Target: UPF0339 protein from Neptunitalea chrysea, possibly a single domain of it.

Target sequence: MNLVSLREKHLIMFKIDKTIDRVYFTLNAEHGKILLTSIPFTNEEDALLASNSCSEIIKKKSGIERKTSSNGKFHFIVKNTDGTILAQSEEYTSEAGMQNNIEAIRKLASK

Starting minibinder: QRLAELFRGASPEEFLRFPGFFESPEELLEAMRAFAARQGLSEEEFYRRDARKYLAGEYPGFVSPSREMAEFFERRYQ

Modelled complex:
């Protein structure tokens, strides 16, 4: 698989968001709702490679860490194997809703 | 590379939207100090003007910090 083919495959699942100084990848639901936002990267190629890694990490039980926020709501983070933070989810009002979205995201990553 | 450096020049909205990207309250405080200094503000002035509402989870569309992180800032700026 060449770089052009990898980018086309990843753009179906993840989106690259660029500002003037920072690049992020996001995972978007239908209707454009952002489900995950990555840490910032300095260039598009690093973000693209990291999004591929994120896809693989999400498939693993240990790659997602669930959090309770100070306001009593919930979110999760995606961690690299070295423990560093890669991406963070939106906020959920219930743990069940968060879990349902985790499972939906895993199904997308497994296609 | 240190996450705070990647947010150099960012707006409060950008770097405070996901406080969980910072590994510790101290790391986030460092980013806040740098931002405040660039605006000619003390960190406390920046906290009271802008950051408190994001860190308290009162701003729609933002992910609230962990309780530990929120409590760190609340105790610091009582």
């Amino acid at each position: 698989m060449n770089l052009v083919s990898l980018r086309e495959k990843h753009l179906i699942m993840f989106k690259i968001d660029k500002t003037i100084d920072r690049v992020y990848f996001t995972l978007n639901a239908e209707h454009g709702k952002i489900l995950l936002t990555s840490i910032p990267f300095t260039n598009e190629e690093d973000a693209l490679l990291a999004s591929n890694s994120c896809s693989e990490i999400i498939k693993k039980k240990s790659g997602i860490e669930r959090k309770t926020s100070s306001n009593g709501k919930f979110h999760f983070i995606v961690k690299n194997t070295d423990g560093t933070i890669l991406a963070q989810s939106e906020e959920y009002t219930s743990e069940a809703g968060m879990q349902n979205n985790i499972e939906a995201i895993r199904k997308l990553a497994s296609k | 590379q240190r996450l705070a450096e990647l947010f150099r020049g960012a707006s409060p909205e950008e770097f405070l939207r996901f406080p969980g990207f910072f590994e510790s309250p101290e790391e986030l405080l460092e980013a806040m100090r740098a931002f405040a200094a660039r605006q000619g503000l003390s960190e406390e002035e920046f906290y009271r003007r802008d950051a408190r509402k994001y860190l308290a989870g009162e701003y729609p569309g933002f992910v609230s910090p962990s309780r530990e992180m929120a409590e760190f800032f609340e105790r610091r700026y009582q």

All structures and outcomes here were computed by a structure prediction model, not measured, and real binding may differ.

## Trial 1

The starting design, serving as the first template, received p.Glu14Gln. Binder Glu14, in helix 2, had formed a salt bridge with target Arg22 and a hydrogen bond with target Tyr24. After the mutation, the binder showed a large loss in predicted affinity and could no longer be placed reliably on the target. Glutamine has glutamate's shape without its charge, so the charge probably helped anchor this helix.

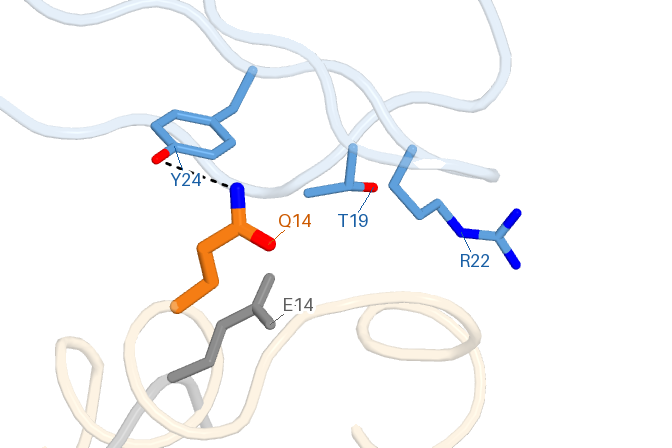
p.Glu14Gln beside target Thr19, Arg22 and Tyr24, with the old side chain gray, the new one orange and target residues blue. Throughout, dashed lines are the polar contacts of just the one model drawn; a bond that most other predictions lack is treated as absent in the text.

## Trial 2

The mutations were p.Val63Pro + p.Glu71Asp. Binder Val63, in a loop, had rested against target His75, Glu90 and Glu91, while binder Glu71, in helix 5, had no lasting contact. The computed verdict was beneficial, and the variant became the template.

Pro63 lay against target His75 and Gln88, and Asp71 stayed off the interface. Binder Arg17, Phe18 and Phe21 gained contacts with target Gln88, Tyr24 and Ile85, respectively, although binder Leu3 and Ser64 lost some. Proline may have stiffened the loop, but the mutations' contributions could not be separated.

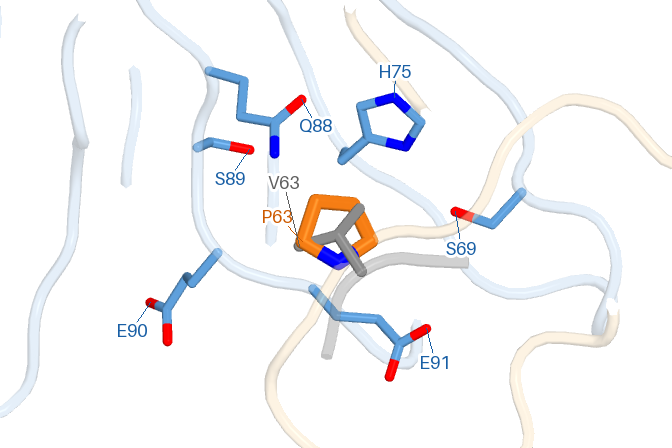
p.Val63Pro among target His75, Gln88, Glu90 and Glu91.

## Trial 3

The new template received p.Glu14Gln, with binder Glu14 still paired with target Arg22 and Tyr24. The modeled complex suggested that the mutation greatly loosened binding, and the template was kept. Again no dependable binding position emerged, so the changes at positions 63 and 71 apparently could not make up for the missing carboxylate.

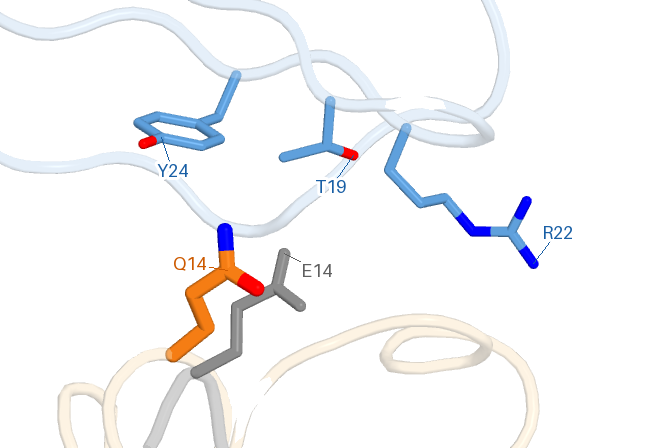
p.Glu14Gln near target Thr19, Arg22 and Tyr24.

## Trial 4

The mutation p.Phe21Met altered a binder residue in helix 2 that had covered target Ser38, Ile39, Ile85, Ala87 and Gln88. With it introduced, predicted affinity rose, and Met21 was carried forward.

Methionine kept all these neighbors but Ser38 and added a backbone hydrogen bond to target Gln88. Binder Gly20 gained one to target His75, while binder Arg8 lost its own to target Arg22. A flexible nonpolar chain probably fitted this largely hydrophobic patch better than a rigid ring, letting the backbone settle closer.

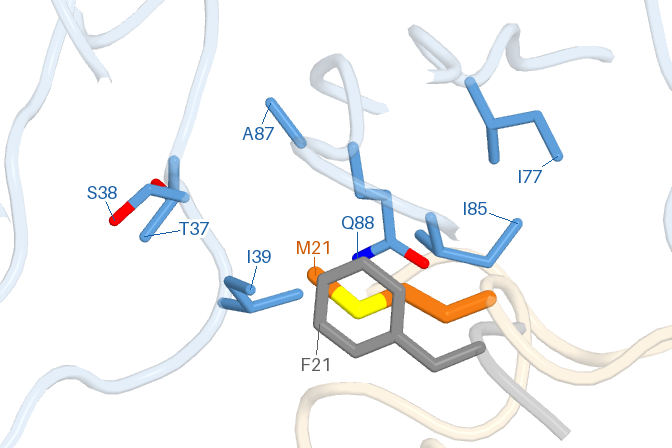
p.Phe21Met against target Ser38, Ile39, Ile85, Ala87 and Gln88.

## Trial 5

The pair p.Met21Phe + p.Pro63Val restored two starting residues. Binder Met21 had sat on target Ile39, Ile85, Ala87 and Gln88, and binder Pro63 on target His75, Gln88 and Glu91. Afterward, predicted affinity was far below the template's, and both reversions were dropped.

Phe21 regained target Ser38, Val63 reached target Glu90, and binder Ser64 bonded to target Glu91. However, the backbone bonds from binder positions 20 and 21 disappeared, as did the contact between binder Leu6 and target Ile39. This agreed with the preference for methionine in trial 4 but left proline's own share unresolved.

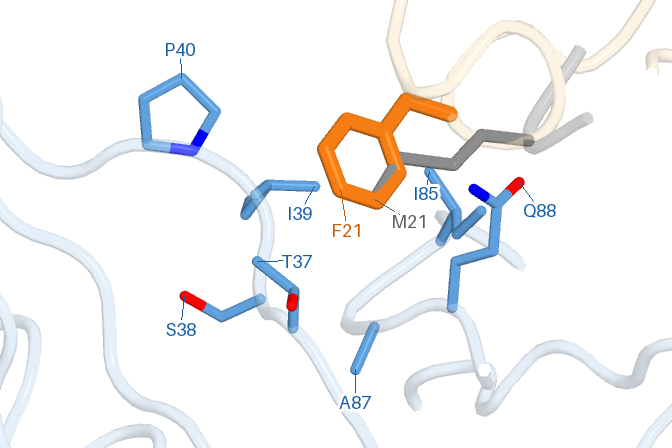
p.Met21Phe beside target Ser38, Ile39, Ile85, Ala87 and Gln88.

## Trial 6

The mutation was p.Phe7Met, in helix 1, where binder Phe7 had leaned on target Pro40. The variant was judged detrimental to predicted binding and was set aside.

Met7 still met Pro40, and binder Leu6 and Glu14 even gained contacts with target Arg22, so the contacts alone did not explain the decline. Aromatic faces stack well against proline rings, which may have favored phenylalanine here.

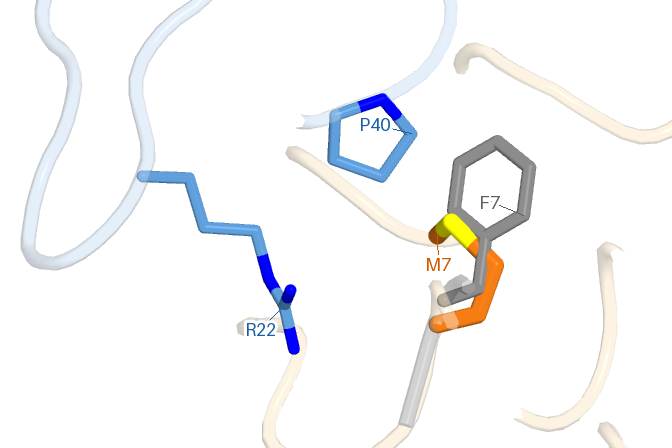
p.Phe7Met near target Arg22 and Pro40.

## Trial 7

The mutation p.Glu14Gln was made in the Met21 template, where the only steady target contact of binder Glu14 was its hydrogen bond to Tyr24. Modeling suggested much looser binding, and the template stood.

The variant found no convincing placement, even though there had been no steady salt bridge to lose. The carboxylate may therefore also have mattered as a strong acceptor for the tyrosine hydroxyl, or through longer-range attraction to target Arg22.

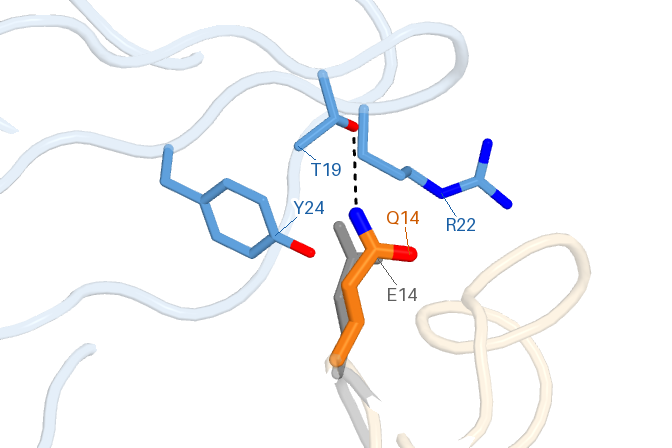
p.Glu14Gln alongside target Thr19, Arg22 and Tyr24.

## Trial 8

The mutation p.Pro19Ile replaced a helix 2 residue that had no persistent contact with the target. With it in place, computed affinity rose, and the variant became the template.

Ile19 did not engage the target either. Instead, binder Gln1 settled against target Thr84 and Ile85 and hydrogen-bonded to the Ile85 backbone, while binder Gly20 lost its bond to target His75. The effect was presumably indirect: removing proline's backbone constraint may have adjusted how the binder presented its N-terminus.

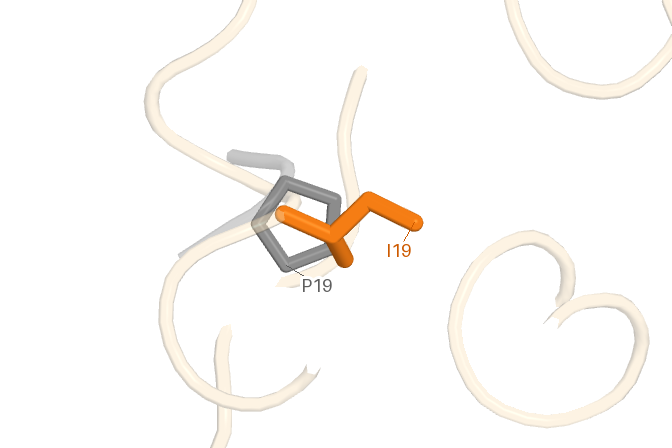
p.Pro19Ile, with no target residue near enough to draw.

## Trial 9

The mutation p.Gly57Ala added a methyl group in a binder loop, where the Gly57 backbone had hydrogen-bonded to target Ser70 and Asn71. The binder then showed a large predicted loss in affinity, so glycine was retained.

Ala57 held no stable target contact. Binder Ala56 also let go of target Ser70, and binder Gly9 and Ala10 of target Arg22. Glycine can adopt backbone angles that are costly for alanine, and this turn probably needed them to face the target's loop.

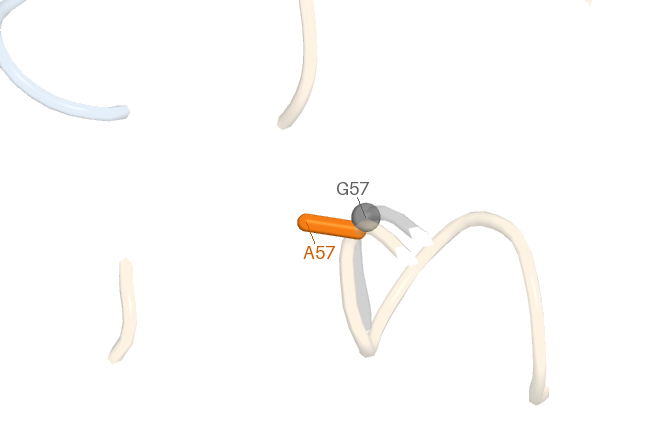
p.Gly57Ala, with the old binder overlaid on the new pose and no target residue close enough to draw.

## Trial 10

The mutation was p.Arg17Lys, in helix 2, where binder Arg17 had made a backbone hydrogen bond to target Gln88. The computed verdict was inconsequential, and the template kept arginine.

Lys17 only grazed Gln88. The original bond had used the binder's main chain, so exchanging one long, positive side chain for another plausibly cost little, and the bond itself seemed dispensable.

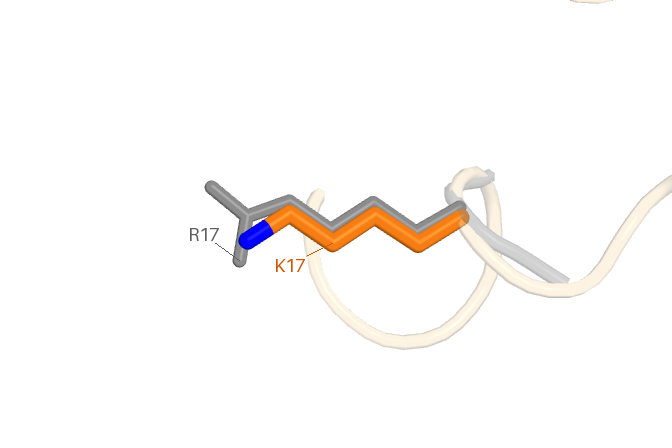
p.Arg17Lys, with no target residue within drawing range.

## Trial 11

The mutation p.Pro65Asp changed a binder loop residue whose backbone had hydrogen-bonded to that of target Ser70. The model suggested that it loosened binding severely, and it was not adopted.

No trustworthy complex was obtained. Aspartate could in principle make the same main-chain bond, so the cause may have been the loss of proline's hold on the loop's shape, or the cost of bringing a charge into the interface.

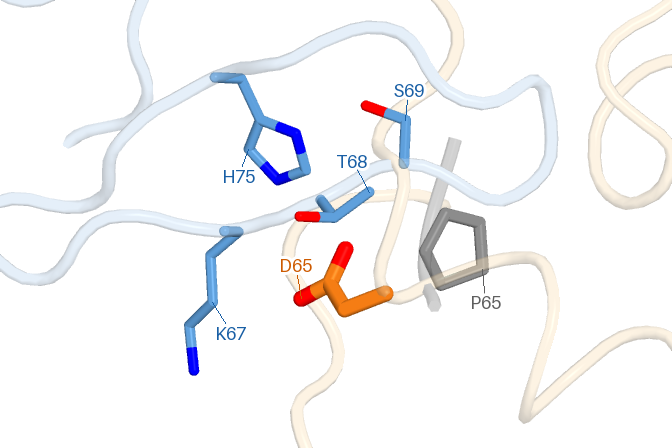
p.Pro65Asp overlaid on the template's pose, near target Lys67, Thr68, Ser69 and His75.

## Trial 12

The mutation was p.Glu23Leu. Binder Glu23, in a loop, had formed salt bridges with target Lys67 and Lys79 while lying near the like-charged target Glu65. With leucine introduced, predicted affinity fell sharply, and the template was unchanged.

Leu23 merely brushed target Lys67 and Ile85. Binder Ala10, Met21 and Ala56 also lost contacts with target Arg22, Ala87 and Ser70, respectively. Attraction to the lysines had apparently outweighed any repulsion from Glu65, and a nonpolar side chain could not replace it.

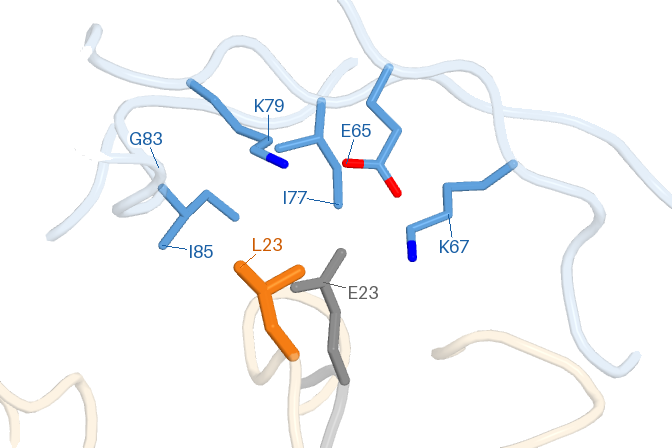
p.Glu23Leu among target Glu65, Lys67, Lys79 and Ile85.

## Trial 13

The mutation p.Leu3Thr lay in helix 1, where binder Leu3 had only skimmed target Ile39 and Ile85. It brought a large loss in modeled affinity, so leucine stayed.

Thr3 kept just a faint touch on Ile85, and binder Gln1 lost its hold on target Thr84 and Ile85. New contacts from binder Phe18, Gly20 and Glu23 did not compensate. Threonine is shorter, more polar and less suited to helices, and may have unsettled the N-terminus.

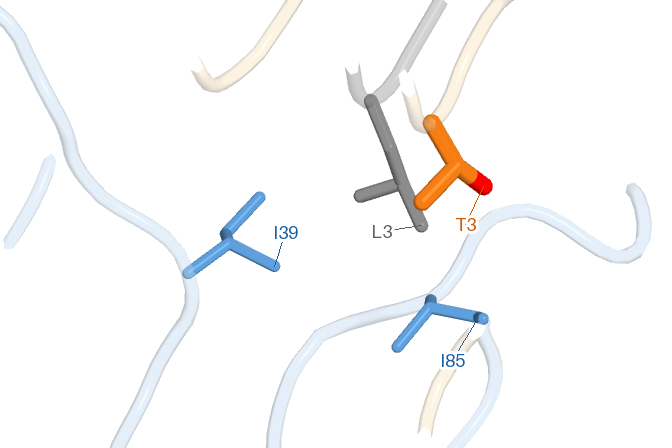
p.Leu3Thr near target Ile39 and Ile85.

## Trial 14

The mutation p.Leu3Phe put a ring in place of the same binder leucine, at the edge of target Ile39 and Ile85. The predicted verdict was detrimental, and the template remained.

Phe3 made fuller contact with target Ile85, but binder Gln1 no longer nestled against that residue, and binder Ala10 left target Arg22. The ring may have crowded Gln1 aside. Phenylalanine fared less poorly than threonine, suggesting that this position suited a nonpolar side chain of about leucine's size.

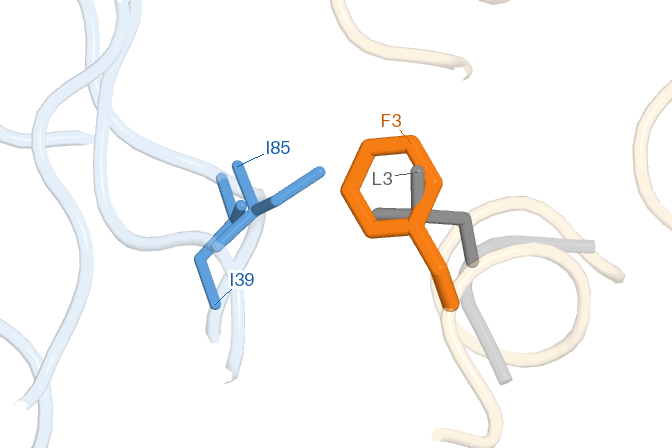
p.Leu3Phe near target Ile39 and Ile85.

## Trial 15

The mutations were p.Phe18Tyr + p.Pro65Leu. Binder Phe18 had lain against target Tyr24 and Thr37, and binder Pro65 had shared a main-chain hydrogen bond with target Ser70. The modeled complex indicated far looser binding, and neither mutation was kept.

Both new residues preserved those contacts. Leu65 added another bond to Ser70, and binder Arg8 gained one to target Arg22, yet binder Gln1 detached from target Thr84 and Ile85. The local contacts did not account for the drop. A more flexible loop would fit trial 11, but the added tyrosine hydroxyl could also have been responsible.

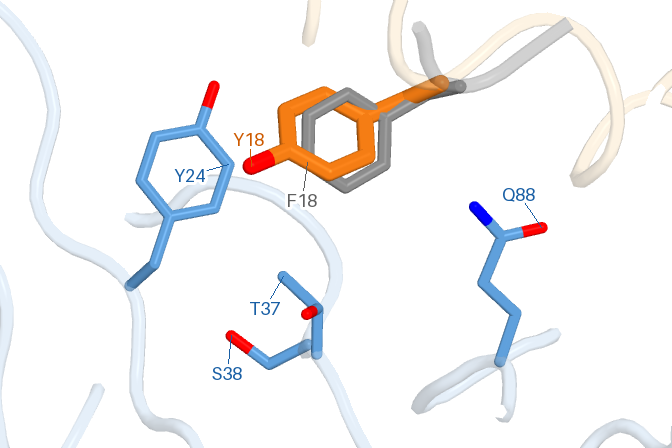
p.Phe18Tyr beside target Tyr24, Thr37, Ser38 and Gln88.

## Trial 16

The mutations were p.Glu14Gln + p.Gly20Phe. Binder Glu14 had been salt-bridged to target Arg22 and hydrogen-bonded to target Tyr24, while binder Gly20 had lightly touched target His75, Ile77 and Gln88. With both introduced, predicted affinity fell steeply, and the template was retained.

The binder shifted position. Phe20 occupied the target patch around Ile39, Ile85, Ala87 and Gln88 that binder Met21 had covered, and binder Phe18 and Met21 moved onto target Pro40. Gln14 met target Ile20 instead, and binder Gln1 lost its contacts. Since p.Glu14Gln alone had been damaging on earlier templates, the loss could not be assigned to Phe20.

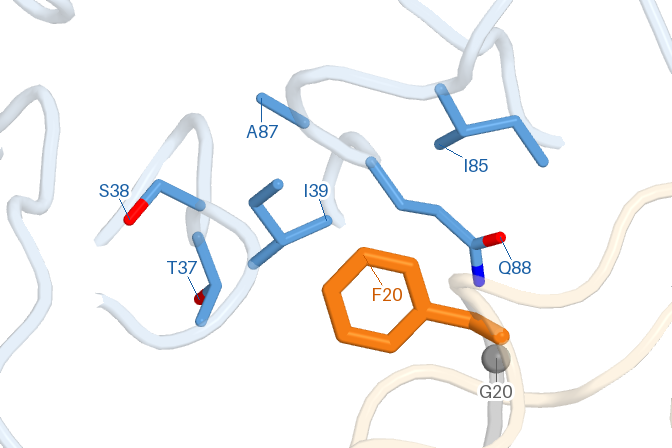
p.Gly20Phe beside target Ser38, Ile39, Ile85, Ala87 and Gln88, with the old binder overlaid on the new pose.

## What the predictions favored

The best design came from trial 8 and carried p.Pro19Ile + p.Phe21Met + p.Val63Pro + p.Glu71Asp. It was predicted to bind far better than the starting design, with a confidently modeled interface.

Final sequence: QRLAELFRGASPEEFLRFIGMFESPEELLEAMRAFAARQGLSEEEFYRRDARKYLAGEYPGFPSPSREMADFFERRYQ

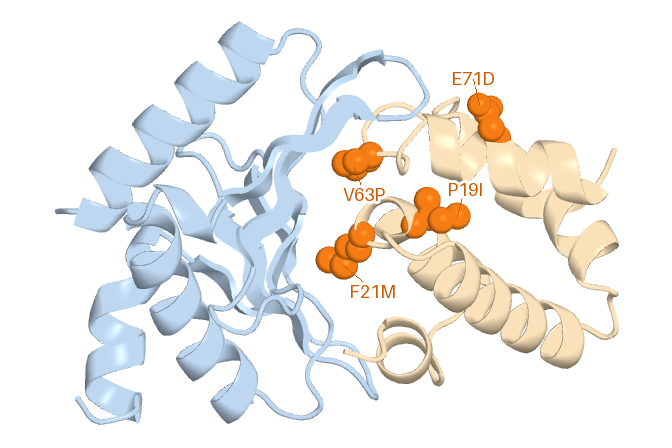
The final complex, with the target pale blue, the binder pale orange and side chains that differ from the start as orange spheres.

The predictions favored acidic side chains at two binder positions: Glu14 facing target Arg22 and Tyr24, and Glu23 facing target Lys67 and Lys79. The target's patch of Ile39, Ile85, Ala87 and Gln88 suited a flexible methionine at binder position 21, whereas target Pro40 suited an aromatic ring at position 7. Binder Phe18 covered target Tyr24 and Thr37, and binder Pro63 met target His75, Gln88 and Glu91, though neither was tested alone.

Backbone shape appeared to matter too. Binder Gly57 and Pro65 were favored for presenting main-chain bonds to the target loop around Ser70. Binder Leu3 and Ile19 seemed to help indirectly, supporting Gln1 against target Thr84 and Ile85, while position 17 tolerated either arginine or lysine.

The predictions argued against neutralizing either glutamate, putting alanine at 57 or aspartate at 65, replacing the ring at 7 with methionine, or making position 3 either more polar or bulkier. Added contacts were a poor guide when they came at the expense of existing ones.